A binder for this Tudor domain-containing protein from Rhipicephalinae ticks had to cover a largely helical surface on which nonpolar and aromatic side chains lay among charged ones. The chemical problem was to shield the greasy parts from water without leaving a buried charge or polar group short of a partner.

The target sequence was: MSGATPASVVSNSFEPCHQQHQASNDIIRRINCMLLQSGGSVQLGAVLEQLRKEPMLERVTSTEVLNACLNTRGQLNFHAKEGSVIICRGETPSLQSCTTDDESTTTRGKTTPLQSSAKDNPSTTGKPACCDVTVVQPLPDALGEEFFPVVVREVVSPEAVIINLVGRWSYELKALLEMMNLYYSNQGIGGIAGQMYRIQDLVAGALCAYPHVDLPSSKEENWCRGVVTSVLQNCMVRVTDVDSGVKTLKPTTSLRQLASHFRSLPRQAITVKLCRLRSAQGGVWGPEASARLAELVCGQTVMCRLVNYVKGVPGVVMCDTNGPEDVFVSNVLIEECLALPMSSDDEN

The starting design, a 91-residue minibinder with three helices, was: MLSEEEIRERIEEFQREHFDSLDKIFAAGLPDEEVVERVFEAFFIFLSSLVDLAAENDVPEDVVVRVLKRTRLRFAKLAEEALREQARRRQ

Here is the predicted structure of the unmutated complex.
Amino acid sequence: MSGATPASVVSNSFEPCHQQHQASNDIIRRINCMLLQSGGSVQLGAVLEQLRKEPMLERVTSTEVLNACLNTRGQLNFHAKEGSVIICRGETPSLQSCTTDDESTTTRGKTTPLQSSAKDNPSTTGKPACCDVTVVQPLPDALGEEFFPVVVREVVSPEAVIINLVGRWSYELKALLEMMNLYYSNQGIGGIAGQMYRIQDLVAGALCAYPHVDLPSSKEENWCRGVVTSVLQNCMVRVTDVDSGVKTLKPTTSLRQLASHFRSLPRQAITVKLCRLRSAQGGVWGPEASARLAELVCGQTVMCRLVNYVKGVPGVVMCDTNGPEDVFVSNVLIEECLALPMSSDDEN
Amino acid sequence: MLSEEEIRERIEEFQREHFDSLDKIFAAGLPDEEVVERVFEAFFIFLSSLVDLAAENDVPEDVVVRVLKRTRLRFAKLAEEALREQARRRQ
Repeated sequence: MSGATPASVVSNSFEPCHQQHQASNDIIRRINCMLLQSGGSVQLGAVLEQLRKEPMLERVTSTEVLNACLNTRGQLNFHAKEGSVIICRGETPSLQSCTTDDESTTTRGKTTPLQSSAKDNPSTTGKPACCDVTVVQPLPDALGEEFFPVVVREVVSPEAVIINLVGRWSYELKALLEMMNLYYSNQGIGGIAGQMYRIQDLVAGALCAYPHVDLPSSKEENWCRGVVTSVLQNCMVRVTDVDSGVKTLKPTTSLRQLASHFRSLPRQAITVKLCRLRSAQGGVWGPEASARLAELVCGQTVMCRLVNYVKGVPGVVMCDTNGPEDVFVSNVLIEECLALPMSSDDEN
Repeated sequence: MLSEEEIRERIEEFQREHFDSLDKIFAAGLPDEEVVERVFEAFFIFLSSLVDLAAENDVPEDVVVRVLKRTRLRFAKLAEEALREQARRRQ
């Protein structure tokens, strides 16, 4: 693994280095304390509020806090979530440098850094720190009355529609992809030599960075997050984009290891189904219903409301509000005899 | 609703402290690998700030995309210039 680590941040602007070194150490100490109390993650805003209670840190900026986190060489990391920056404990062993065995530094606030919240018990303590690329982005309202905007990426069938959230999460994704484009496509910028490493554990389920187009042009920055779905002969693999749902076939040599900094955002490709709807053809959706649904929803923003979950799949109402009248997509399918309504009692 | 120019101006305010810091890093004679890592880290911090700005002001996505791409290219150019300058000083 030869990806660049962002751990070499230096607060270079400060001529009185004792005072700035003290401030950075105070920042790190406070963050570690807050992580211990919160169970593994804290919002940057909460950190700033706490730090600004100290007279010496009254004017501390978000940039100063994040630079201090970078100076820990991976012991503390941060990522964007829901319009805020979340600071969390990194996955890098604290003893990699092997220059100190400070007990508090090693334990990082006495929680086991082996992710006691992530491995055994997904968020039973209410910790937000474990929402990362291993899970799909949660919808904004679990069972609410509120509509939220989405873009439909693909219609597989009325039981499998792939969407992206519009707003905060689309900004998060676009920012992440631009960071990937800097990291993977510029040998002088994105890390020294190591960004060219092929993925080494090439098995189904492996996360990867992959180029959307295999062109050598490099000015068309197009690096994406994917998961290997199958490994084929002739050095080819099937990859599913975890943010768009696009399925593609790539040479194994085009894949790269997905660096840890790109793993903090949940998968943005969300599969939903139209709630309380069944095929007019007796249980199997025909291509006509899927094609008609694609005509109704693709190429524009539509409004969704979360109704239920069926076997873990969110069931939604989709409404096109772009025209003079609101159009509920399920009603169109029913009126055109492509679907039949189903009561909530009959949904499995 | 902020225009693309207004967004760029707000972003330059966010960057000002960080760019001053980067200029000093570039002057410190750090190894090329460290210079690149610092530029990448600055880009990450800047992008986090851009996301906050965009979300708070409901900035249209096409404006956000254009600003993100322009900013990535600026940071890449800064790193290239810094590496080139360090190479000259070694001669």

All structures and outcomes here were predicted by a model, not measured, and real binding may differ. Each design was made from, and compared with, the best one up to that point, called the template. Every edit was to the binder.

V36L, in helix 2, was computed to be neutral. The valine had rested against target I189, and the leucine kept that contact and also reached target I192 as the binder shifted. Both side chains offered a nonpolar surface to a nonpolar partner, and the longer reach apparently added little. The starting design remained the template.

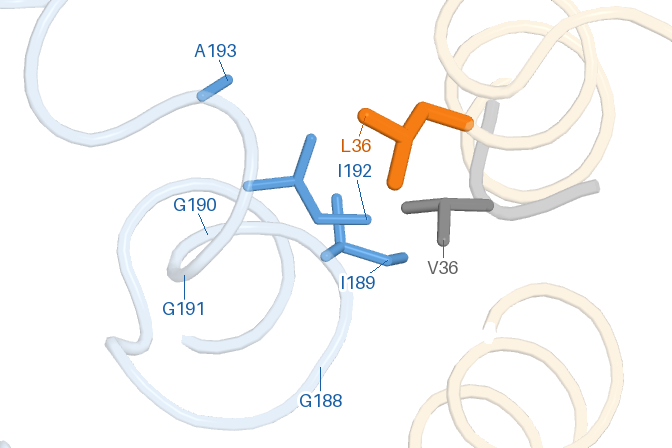
V36L is shown near target I189, I192 and A193, with the old side chain in gray, the new one in orange and target residues in blue. In every panel, a dashed line is a polar contact in that particular model; some don't hold up in repeat predictions, and the text doesn't count them.

L83G, in helix 3, made the design less likely to bind, by the model. Neither residue held a steady contact with the target, but the binder moved and its L68 lost contact with target K174. Glycine is poor at supporting a helix, so the cost may have come indirectly, through a looser helix 3. The leucine was retained.

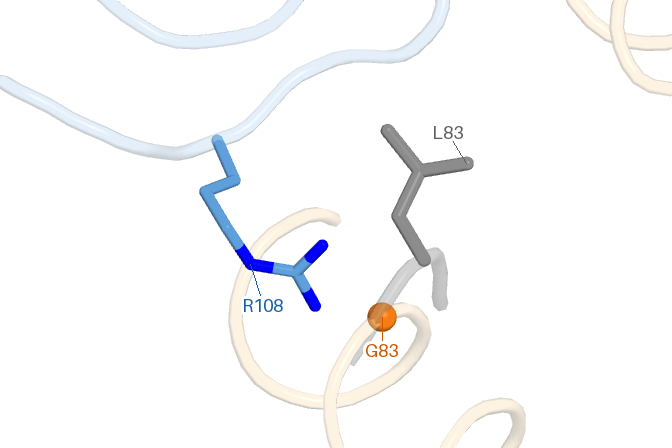
L83G is shown with target R108, the old binder superimposed on the new pose.

With L22N, in helix 1, predicted binding stayed about the same. The position had no lasting contact with the target before or after, which probably explained why a polar amide could replace a nonpolar side chain with so little effect. The edit was not carried forward.

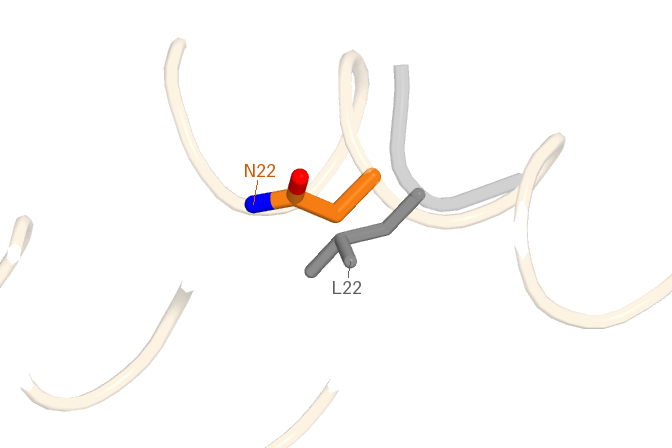
L22N is shown with the old binder laid over the new pose and no target residue near enough to draw.

F40M, in helix 2, was computed to be favorable. The phenylalanine had sat against target M179, L182 and Y183. Methionine kept these partners and, with a shift in pose, also met target F262. Its flexible, unbranched chain may have followed the shape of this hydrophobic patch better than a rigid ring could. This design became the template.

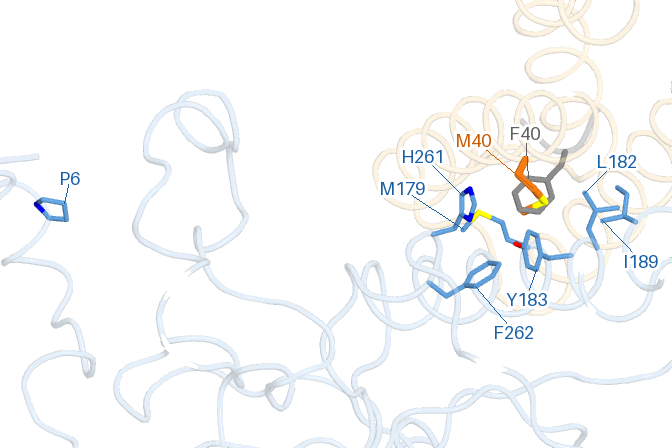
F40M is shown among target M179, L182, Y183, I189 and F262.

By the model, F75T in helix 3 made binding more likely. The phenylalanine had only grazed target L182, whereas the smaller threonine settled against it as the binder repositioned. One reading was that removing the bulky ring let the helix seat better, with the threonine methyl group offering enough nonpolar surface for the leucine. The edit joined F40M in the template.

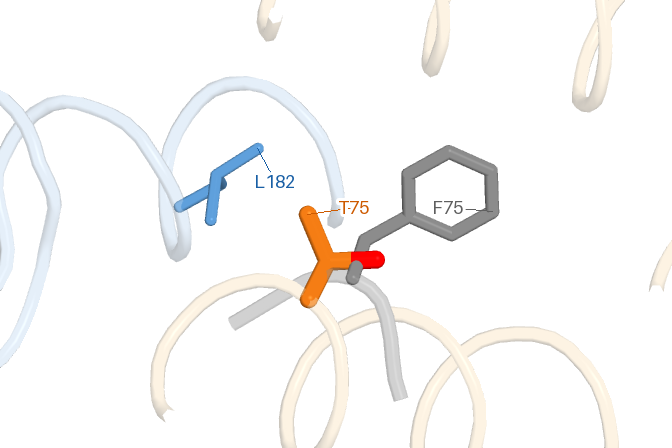
F75T is shown beside target L182.

R72E, also in helix 3, was computed to be strongly unfavorable. The arginine had formed a salt bridge with target E178 and lain along target N181 and L182. With glutamate there, the model could not place the binder with confidence, so no new contacts could be read. The likely cause was the charge reversal, which would put a carboxylate next to target E178 and turn attraction into repulsion. The template kept its arginine.

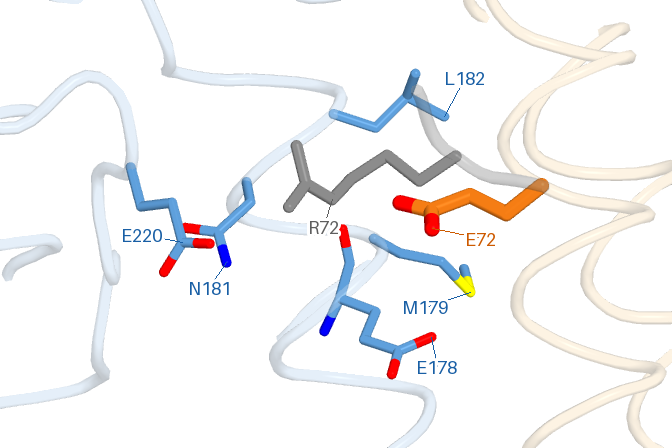
R72E is shown with target E178, N181, L182 and E220.

The design carrying E80F, in helix 3, was about as likely to bind as the template, by the model. The glutamate had leaned on target I192. In a shifted pose, the phenylalanine did the same and also spread onto target Q187 and G188. A glutamine and a glycine offer a ring little hydrophobic surface, which may be why the wider contact brought no gain. The template was unchanged.

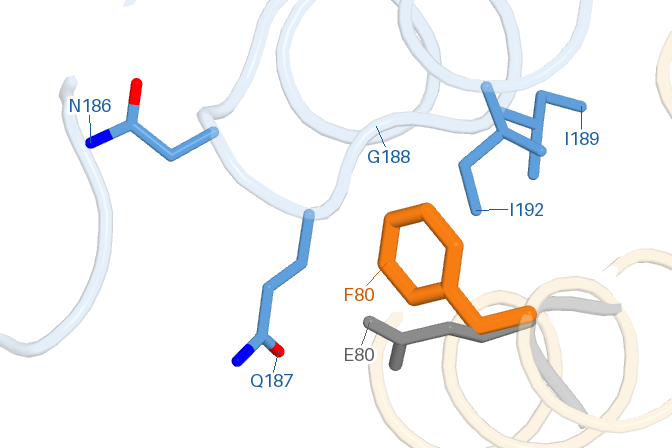
E80F is shown near target Q187, G188 and I192, with the old binder overlaid on the new pose.

E33V in helix 2 and D58M in the following loop were together computed to make little difference. Before and after, position 33 only brushed target Q195 and position 58 only brushed target Y171, so neither new nonpolar side chain seemed to find much to cover. Binder M40 lost its contact with target F262, suggesting that this contact was not essential to the benefit of methionine. Neither edit was kept.

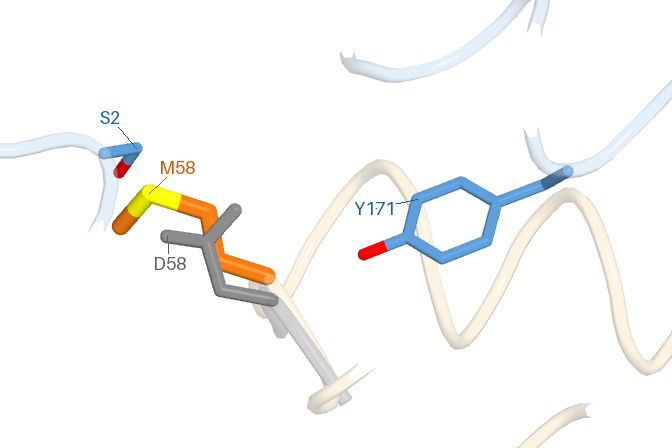
D58M is shown with target S2 and Y171.

V59Y in the loop, paired with L73R in helix 3, left the design no more or less likely to bind, by the model. Position 59 hydrogen-bonded to target Y171 through the backbone, an interaction that survived the change of side chain. Position 73, previously without a steady partner, gained a salt bridge to target E220, and binder K69 gained one to target E178, while binder M40 lost touch with target F262. Surface ion pairs compete with water and may have yielded little here, although the two edits could also have offset each other. The template stayed as it was.

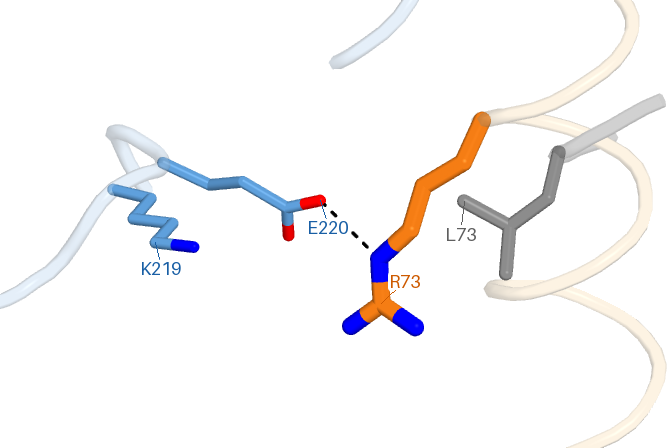
L73R is shown next to target K219 and E220.

A55Q, in helix 2, made the design far less likely to bind, by the model. The alanine had fitted against target R168 and Y171. Glutamine touched both and added a hydrogen bond to that arginine, so the contacts alone did not explain the loss. The pose did change, and the longer side chain may have been too bulky for a place where the two proteins came close. Alanine stayed in the template.

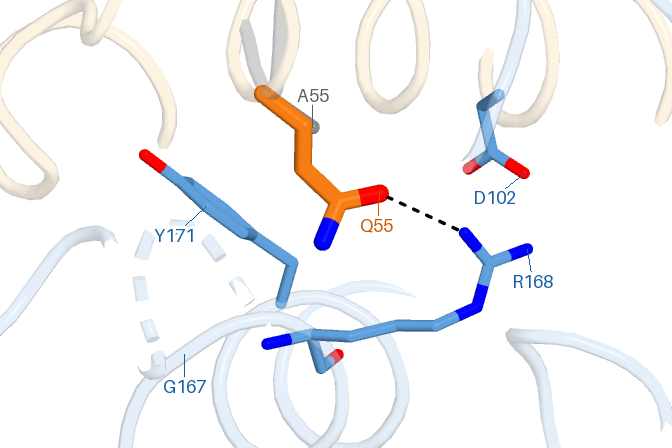
A55Q is shown by target R168 and Y171, with the old binder superimposed on the new pose.

L73F, in helix 3, was computed to be neither favorable nor unfavorable. Like the leucine, the phenylalanine found no consistent partner on the target. With arginine also tolerated in the earlier pair of edits, this position appeared to place few demands on its side chain. The edit was set aside.

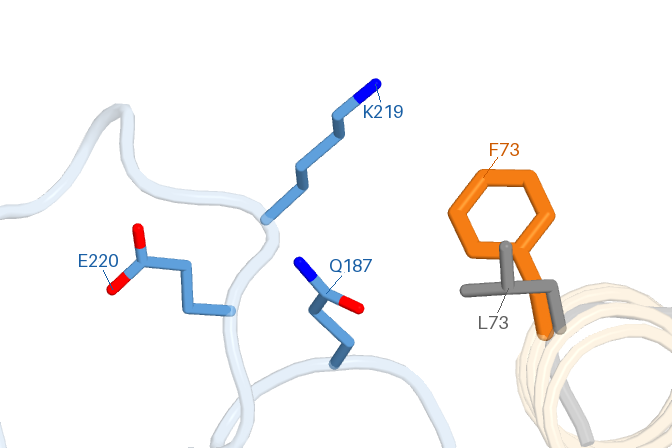
L73F is shown with target Q187, K219 and E220.

For V51N, in helix 2, the computed effect was strongly unfavorable. The valine had packed against target Y171 and E172, but asparagine made only glancing contact with the tyrosine. The binder shifted and neighboring interactions gave way: binder D52 lost its salt bridge to target R168, binder A54 came off target Y171, and binder A55 came off target R168. A polar amide was probably a poor substitute for a compact nonpolar group against the aromatic ring, unseating this stretch of helix. Valine was retained.

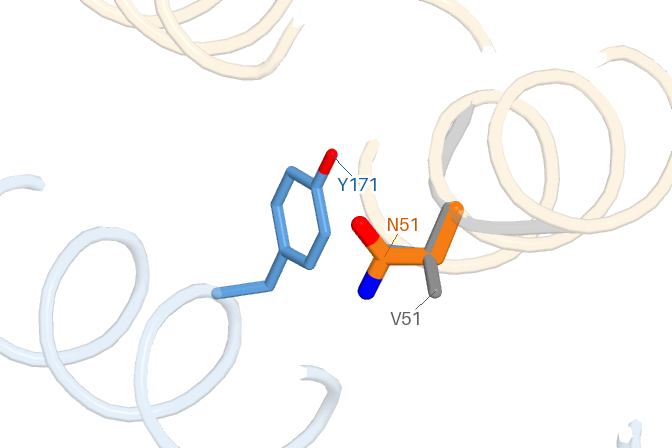
V51N is shown beside target Y171, with the old binder laid over the new pose.

L47S in helix 2 and V59L in the loop together made binding more likely, by the model. Binder L47 had pressed against target A175 and M179, which the serine only skimmed, while position 59 kept its backbone hydrogen bond to target Y171. As the pose shifted, binder D32 met target A193, binder A54 made a backbone hydrogen bond to target Y171, and binder R72 added a salt bridge to target E221. A smaller residue at 47 may have allowed this reseating, but neither edit was tried alone, so neither could take the credit. Both entered the template.

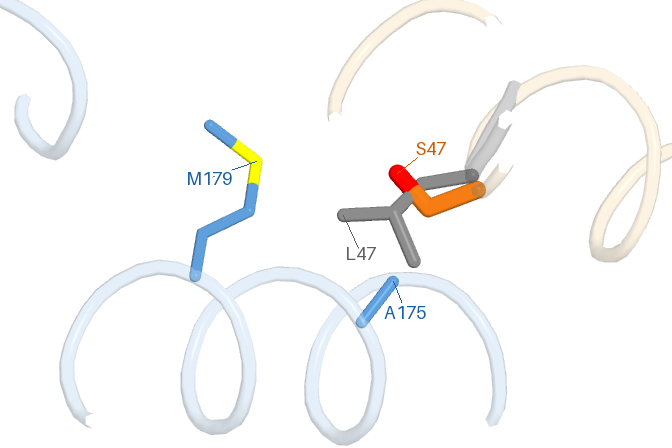
L47S is shown near target A175 and M179, with the old binder overlaid on the new pose.

The combination of S21A in helix 1 and S47K in helix 2 was computed to be neutral. Position 21 gave up its faint contact with target L36 and Q37. The lysine at 47 lay against target A175 and formed a salt bridge with target E172. Elsewhere, binder F44 reached target N67 and binder V51 reached target R168, but binder F43 left target E178 and binder R72 lost its bridge to target E221. These gains and losses may have roughly cancelled, and the pair was not adopted.

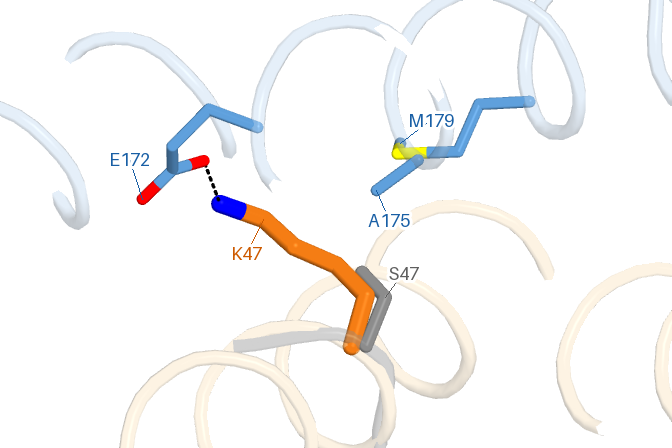
S47K is shown with target E172, A175 and M179, the old binder superimposed on the new pose.

After R10N, in helix 1, the design was about equally likely to bind, by the model. The arginine had paired with target D26 while sitting close to the like charge of target R29, and asparagine had no steady contact with either. Losing an attraction and a repulsion together may have balanced out. The binder also moved, and its D32 contact with target A193, A54 hydrogen bond to target Y171 and R72 bridge to target E221 disappeared at no evident cost. The template kept R10.

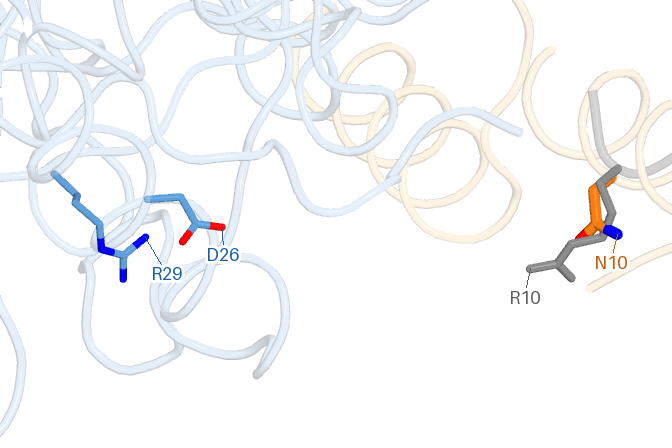
R10N is shown near target D26 and R29.

The best design overall carried F40M, L47S, V59L and F75T. By the model it was far more likely to bind than the starting design, and its interface was predicted with confidence. Its sequence was: MLSEEEIRERIEEFQREHFDSLDKIFAAGLPDEEVVERVMEAFFIFSSSLVDLAAENDLPEDVVVRVLKRTRLRTAKLAEEALREQARRRQ

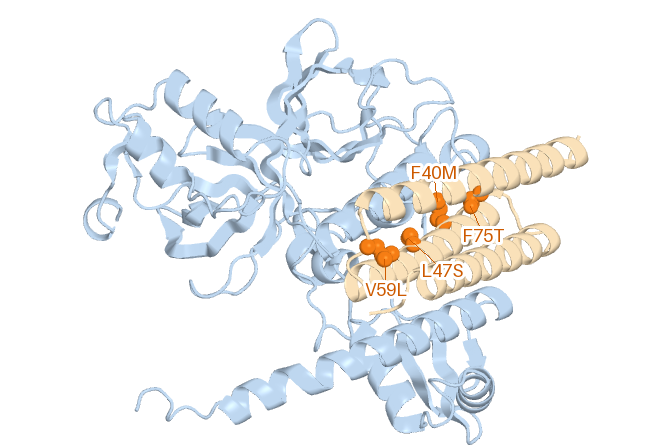
The whole final complex is shown with the target in pale blue, the binder in pale orange and the side chains that differ from the start as orange spheres.

The predictions favored a nonpolar face on binder helix 2, with V36, M40, F43 and F44 covering the patch formed by target M179, L182, Y183 and I189. Methionine was preferred to phenylalanine at binder position 40, as was threonine at 75, beside target L182. Around target R168 and Y171, they favored compact nonpolar residues, valine at binder position 51 and alanine at 55, accompanied by a salt bridge from binder D52 and a backbone hydrogen bond from position 59. Binder position 72 called for a long, positive side chain facing target E178. Serine at 47 and leucine at 59 were favored as a pair. Binder helix 1 supplied further salt bridges, from E13 and E17 to target R29 and R30, though these positions were never varied.

The changes to avoid in the binder, by the model, were a negative charge at 72, a polar amide at 51, a longer side chain such as glutamine at 55 and, less severely, glycine at 83 in helix 3. Extra contacts from positions 36, 73 and 80 brought no predicted gain, which suggested that fit and charge matching at the main patches mattered more than touching additional target residues.